Q: A tryptophan sits among lysines on one helix of the target, the psi subunit of bacterial DNA polymerase III, facing a 94-residue minibinder. What makes a design better against this site?

Target: MLTPEIKTNLILKEIGIKRYSLRTNSDQSLQKKLHLYQKGNILALLENPFRDFNDQYKDLLRAIISSTNLDKGKEINKTITYCSNNELVEEIKDFEKLKLIIFFGKNSFEYNLDCPFIKAPSLNNLANDKNLKKNLWLDIKQNLKID

Starting binder: GEEEEEEEEEDEEELLREIKEIVRRFRERLPLDPKIPPEEIEEKYRRLLRRINGLVFFFDPEDEEEERWLARRLQELLKELHEFVRELIRRRRR

Predicted structure:
């Protein structure tokens, strides 16, 4: 004779399977996309994929990265999805020997690692505002302290 | 107090000073390491040129006359740098 406890365990097992399915769907509605561009020891966090940039913005980003002298190395493009800062940090840890991370655009991201992190204006705003360019360059120099 | 405008450096002059300092450090530091092979010297030189081009693009001169002034001064500086690098590579290949 089946006891009530055995019947309850069978029901909970079935509910557990449905719970996993629902959680997957809910996670998609909370996910954010970020486009990562690495050149050498610098990681740029972008709102749009680098390959989708027009030549002006590609050249501007390359110029910013080249001016640091940290651009020796492979060029890597990766698009990630994440739900939390912890997931984003874990994705960033997969990149080797970063010395600077620059986020271009609006963001409330808090990054608590030893690697310097700069919040920069969007490339569009930088292209159109000389003072934003000067401020970004000063921020880069202060964070790198490379003479 | 009021600041005197004539004492402020133009953006293009500040950019040129930054570039001259980068080139000066390169010229002083590179010969100090005799173990760097010619191929690596060539790579370091290409990266220096890319860095300089990056700075010029990043700071973008405001008008054509200042742009031409900067271009002439850079051309002179880069010609001297090129000859320095060529001679260093020749010595290391011997």
């Amino acid at each position: 004779m089946l006891t009530p406890e055995i019947k309850t365990n069978l029901i909970l097992k079935e509910i557990g399977i449905k719970r996993y399915s629902l959680r997957t769907n809910s996670d998609q509605s909370l996910q954010k996309k970020l486009h990562l561009y690495q050149k050498g020891n610098i990681l740029a966090l972008l709102e749009n994929p680098f390959r989708d940039f027009n030549d002006q913005y590609k050249d501007l980003l390359r110029a910013i990265i080249s001016s640091t002298n940290l651009d020796k190395g492979k060029e890597i493009n990766k698009t990630i999805t994440y739900c939390s800062n912890n997931e984003l940090v874990e994705e960033i840890k997969d990149f080797e020997k970063l010395k600077l991370i620059i986020f271009f655009g609006k963001n409330s991201f808090e990054y608590n690692l030893d690697c310097p992190f700069i919040k920069a204006p969007s490339l569009n705003n930088l292209a159109n505002d000389k003072n934003l360019k000067k401020n970004l360059w000063l921020d880069i120099k202060q964070n790198l302290k490379i003479d | 107090g009021e600041e005197e405008e004539e004492e402020e450096e133009e953006d293009e002059e500040e950019l040129l000073r930054e570039i001259k300092e980068i080139v000066r450090r390169f010229r002083e530091r590179l010969p100090l390491d005799p173990k760097i092979p010619p191929e690596e010297i060539e790579e370091k030189y290409r990266r220096l040129l890319r860095r300089i081009n990056g700075l010029v693009f990043f700071f973008d001169p405001e008008d054509e006359e200042e742009e031409r002034w900067l271009a002439r001064r850079l051309q002179e500086l880069l010609k001297e740098l090129h000859e320095f690098v060529r001679e260093l590579i020749r010595r290391r290949r011997r």

A: Each design tests one mutation against the best design so far. All structures and binding effects here are predicted by computation rather than measured in a laboratory.

Q: The binder's E18, on helix 1, forms a salt bridge with target K141. What does E18F do?

A: The modelled interface deteriorates. No reliable binding pose emerges, so the new contacts are unknown. Losing the charge that pairs with K141 is a plausible cause.

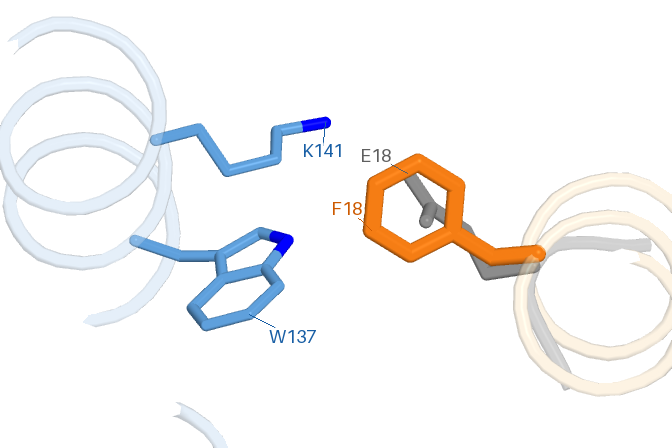
E18F near target W137 and K141, with the variant laid onto the earlier pose, the old side chain gray, the new one orange and target residues blue. Only one of the repeated predictions is pictured each time, with dashes for its possible hydrogen bonds; the discussion ignores those that don't recur across predictions.

Q: On binder helix 2, F57 rests against target D59, L60 and A63. What about F57L?

A: Predicted affinity holds steady. Leucine only grazes target A63 and K133, which suggests that the ring's packing contributes little overall.

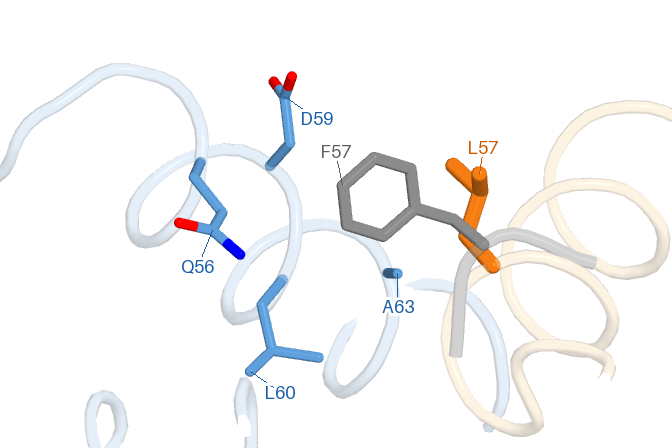
F57L with target Q56, D59, L60 and A63.

Q: E62, in a binder loop, lies against target K130. Does E62N matter?

A: The modelled interface is about as good as before. Asparagine hardly reaches K130, so neither that contact nor the negative charge seems essential.

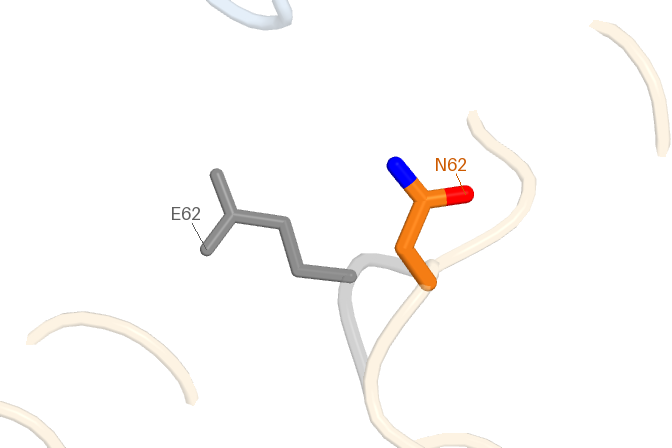
E62N, with the old binder laid onto the new pose and no target residue close enough to draw.

Q: R47, on binder helix 2, hydrogen-bonds to target N69, forms a salt bridge with D71 and leans on K72. What happens with R47L?

A: Predicted affinity is essentially unchanged. Leucine just brushes N69 and K72, but the binder's R50 leaves target S66 and takes over the salt bridge with D71, which may compensate.

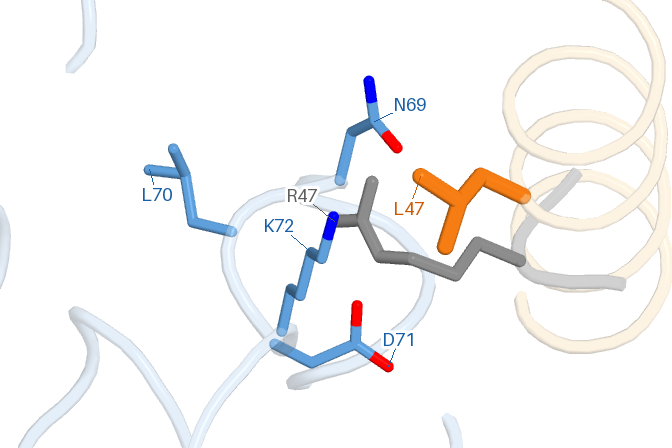
R47L with target N69, L70, D71 and K72.

Q: Back at binder F57, with its ring against target D59, L60 and A63, what does F57R do?

A: Predicted affinity rises sharply, making this the best design so far. Arginine keeps only the A63 contact. Elsewhere, binder E14 meets target K134, E18 hydrogen-bonds to W137, and R51 trades N69 for I146, while R50 loses its hold on S66. The local contacts don't explain the gain, which may come from the binder seating differently.

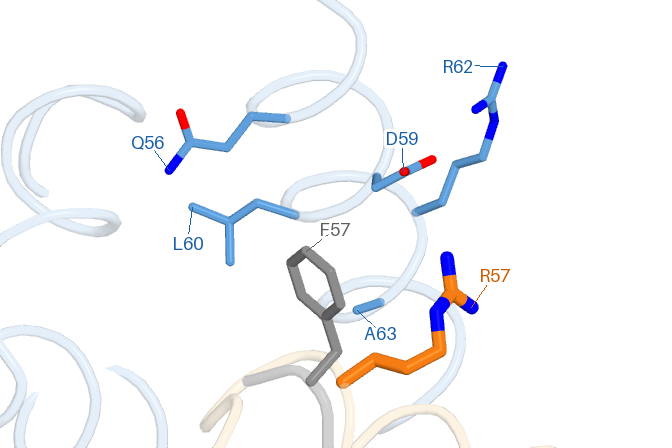
F57R with target Q56, D59, L60, R62 and A63.

Q: With F57R in place, binder R47 hydrogen-bonds to target N69 and lies along K72. How does R47Q fare?

A: It is predicted to destabilize the complex severely. Glutamine makes only glancing contact with N69 and K72, and binder E14 and E18 lose their new packing and hydrogen bond. Since leucine was tolerated earlier, arginine's role may depend on the rest of the binder.

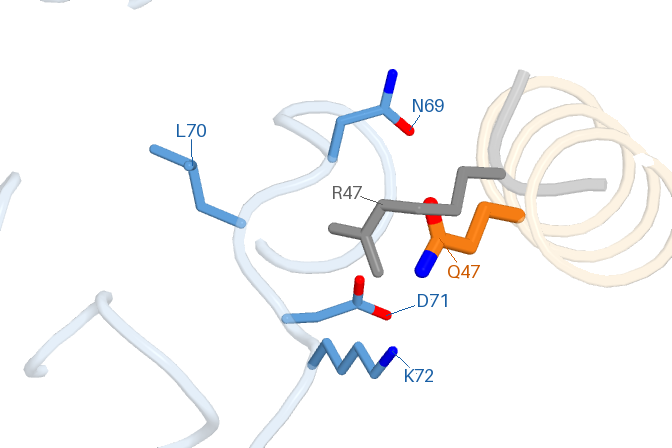
R47Q with target N69, L70, D71 and K72.

Q: F58, on binder helix 2, nestles among target L60, A63, I64, K133, L136 and W137, and its backbone hydrogen-bonds to K133. What about F58L?

A: The modelled interface deteriorates badly. Leucine still reaches I64, K133 and W137, but loses the other contacts and the backbone bond. Binder D11 and E14 also lose salt bridges to target K130 and K134, and new packing elsewhere does not make up for it. This largely hydrophobic pocket probably needs the larger ring to fill it.

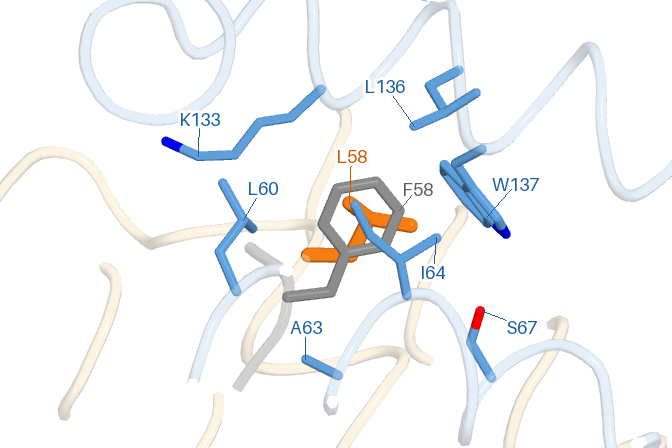
F58L with target L60, A63, I64, S67, K133, L136 and W137.

Q: R50, on binder helix 2, now only skims target S66 and D71. What does R50N do?

A: The modelled interface improves, and R50N joins F57R in the best design so far. Asparagine hydrogen-bonds to D71. A short amide that reaches a partner likely serves better than a long, flexible side chain that is scarcely engaged.

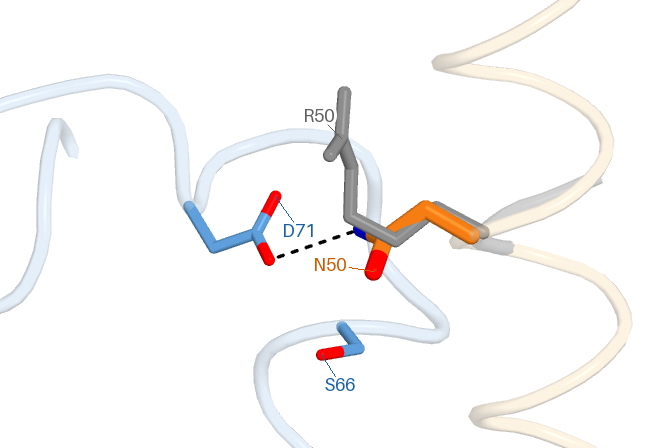
R50N with target S66 and D71.

Q: Next door, binder R51 hydrogen-bonds to the backbone of target S67 and touches S67 and I146. And R51Q?

A: This is predicted to stabilize the complex, so it is carried forward too. Glutamine keeps the bond and packing at S67 and contacts N69 instead of I146. It may help by preserving that bond while bringing less positive charge to a lysine-rich site.

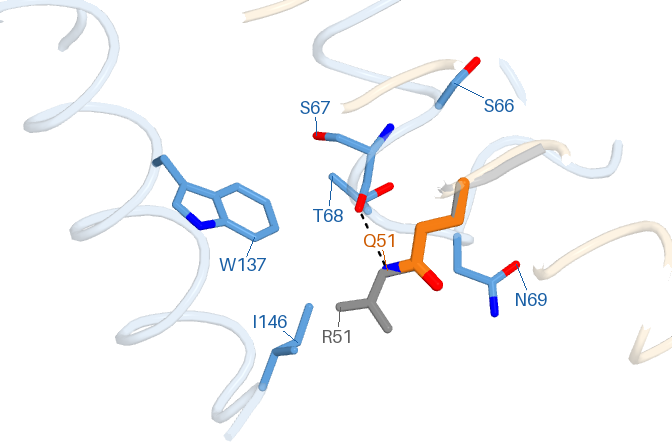
R51Q with target S66, S67, T68, N69, W137 and I146.

Q: K20, on binder helix 1, has no lasting contact with the target. Does K20R change anything?

A: Predicted affinity stays level. Arginine finds no stable partner either, as one might expect when a charge is preserved away from the interface.

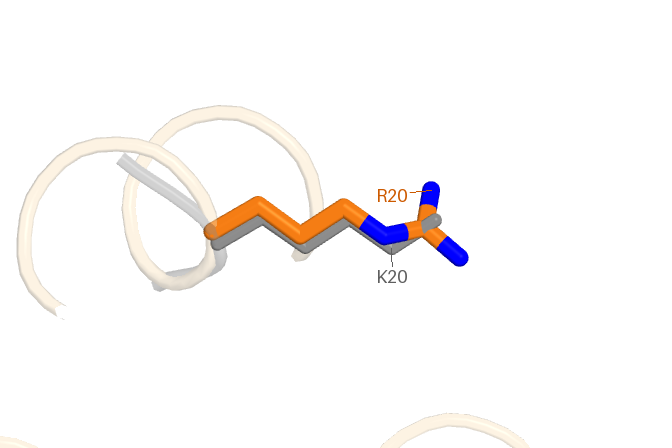
K20R, with no target residue close enough to draw.

Q: F59, on binder helix 2, lies against target K133, K134 and W137. What happens with F59L?

A: The modelled interface neither improves nor deteriorates appreciably. Leucine keeps K133 and W137, while binder F58 slips from target L60 and E62 loses a salt bridge with K130. A ring seems optional here.

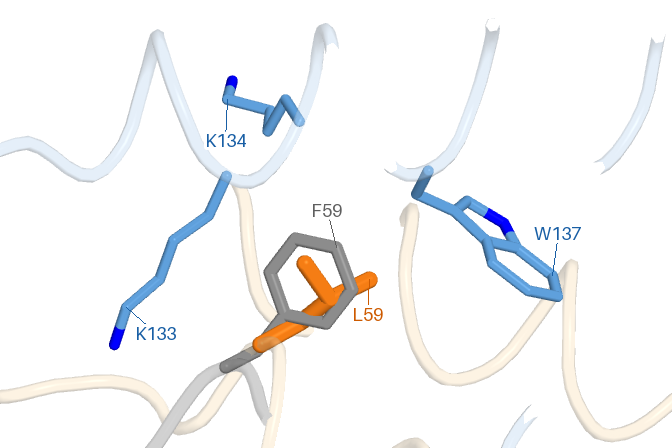
F59L with target K133, K134 and W137.

Q: Binder E18 now hydrogen-bonds to target W137 as well as pairing with K141. What does E18F do in this setting?

A: Predicted affinity falls. The ring settles against W137, K141 and I146 but can form neither polar link, and binder F58 and F59 lose some packing. Hydrophobic contact apparently cannot replace a carboxylate suited to both the indole NH and the lysine.

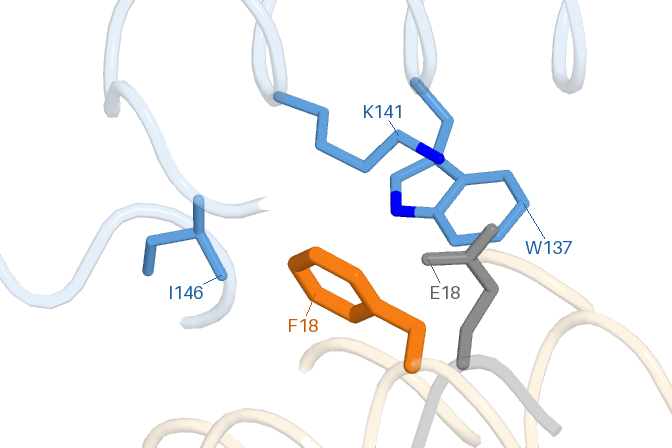
E18F with target W137, K141 and I146.

Q: L55, on binder helix 2, touches target S67 and W137. What about L55N?

A: The modelled interface deteriorates, even though asparagine hydrogen-bonds to W137 and the S67 backbone. Among other shifts, binder E18 loses its bond to W137, R25 leaves target D147, and F58 trades L60 for I140. The amide may compete with E18 while giving the tryptophan less nonpolar cover.

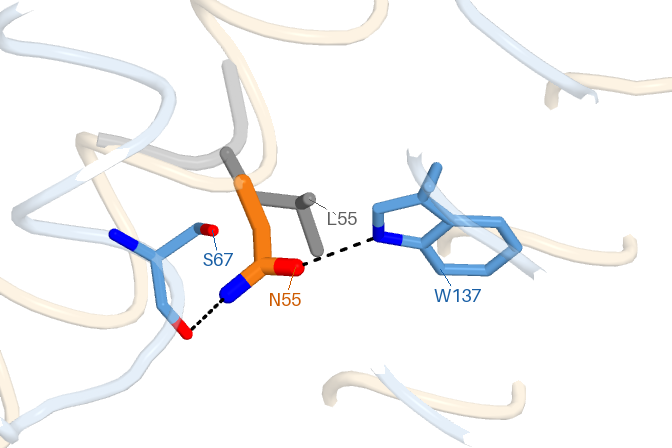
L55N with target S67 and W137.

Q: At this stage, binder R47 simply rests on target K72. How does R47H do?

A: It is predicted to destabilize the complex. Histidine also touches K72, and binder R57 loses contact with target A63. These small differences leave the cause unclear.

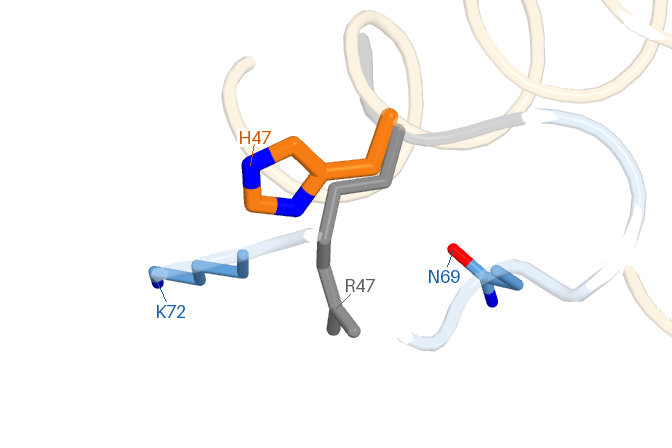
R47H with target N69 and K72.

Q: R29, on binder helix 1, makes no consistent target contact. What follows from reversing its charge with R29E?

A: There is little change in predicted affinity. Glutamate also stays unengaged, so charge here seems unimportant. Binder R57 again leaves target A63, suggesting that this contact is dispensable.

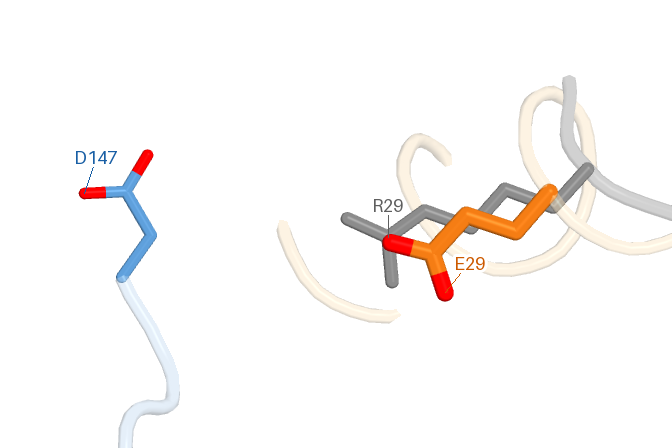
R29E with target D147.

Q: Binder F59 still covers target K133, K134 and W137. What about the polar mutation F59Q?

A: The modelled interface comes out about even. Glutamine lies along K133 and hydrogen-bonds to its backbone, while binder F58 loses its own bond to K133 and its L60 contact. The exchanges may roughly cancel.

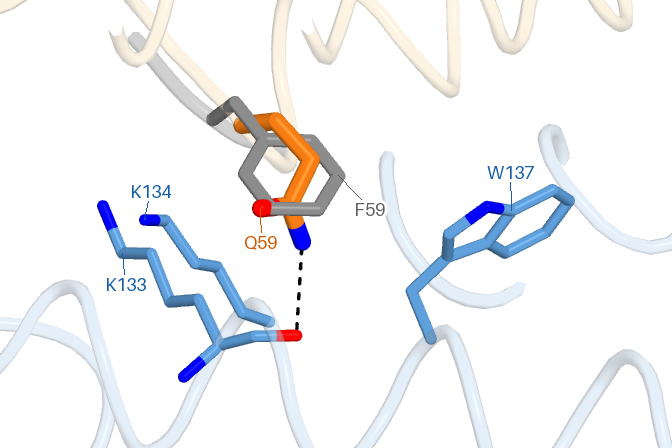
F59Q with target K133, K134 and W137.

Q: Binder R57 touches target A63. What does R57P do?

A: Predicted affinity falls steeply. Proline keeps A63 and gains a backbone hydrogen bond with target K133, but binder F58 loses its bond to K133 and shifts from L60 and A63 toward S67. Proline is rigid and lacks a backbone NH, so it probably distorts the helix beside F58.

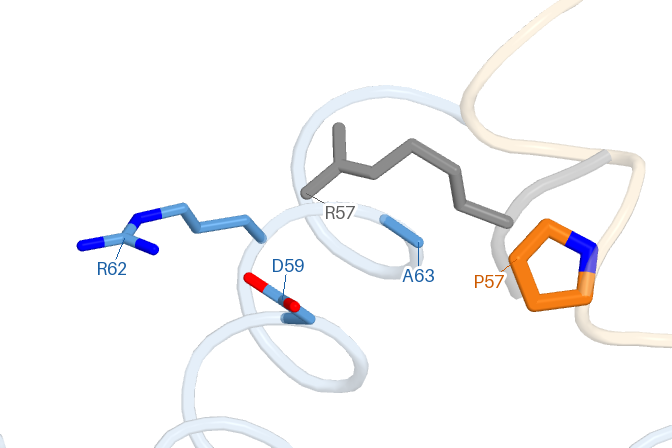
R57P with target D59, R62 and A63.

Q: Which design is best overall?

A: The one combining F57R, R50N and R51Q. Its predicted affinity is far above that of the starting binder, and its interface is modelled with confidence.

Final binder: GEEEEEEEEEDEEELLREIKEIVRRFRERLPLDPKIPPEEIEEKYRRLLNQINGLVRFFDPEDEEEERWLARRLQELLKELHEFVRELIRRRRR

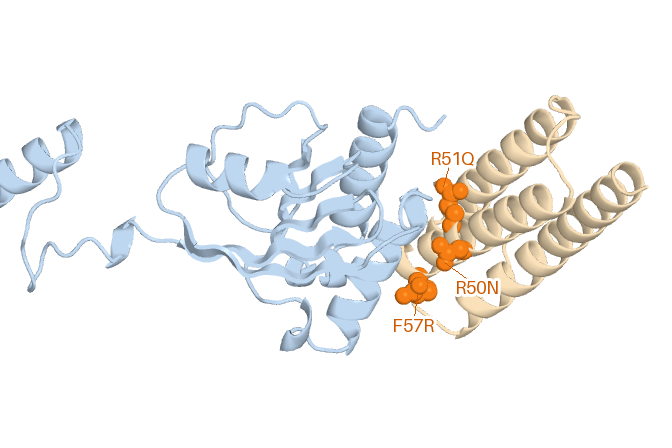
The final complex, with the target pale blue, the binder pale orange and the side chains that differ from the start as orange spheres.

Q: So what does this target want from a binder?

A: The predictions favor an interface built around target W137. Binder F58 supplies a large aromatic ring for the adjoining pocket, L55 gives nonpolar cover, and E18 bonds to both W137 and K141. Binder D11, E14, E43 and E62 meet other target lysines, though of these only E62 is tested, and it tolerates asparagine.

Along binder helix 2, the predictions favor neutral amides at 50 and 51, reaching target D71 and S67, and arginine at 57. Arginine is also the safest choice at 47, although leucine is tolerated in the starting binder. Position 59 accepts leucine or glutamine, and the mutations at 20 and 29 make little difference.

They argue against leucine at 58, phenylalanine at 18, asparagine at 55, proline at 57, and glutamine or histidine at 47. A new hydrogen bond or packing contact is no guarantee of higher predicted affinity, especially when it comes at the expense of the contacts around the tryptophan.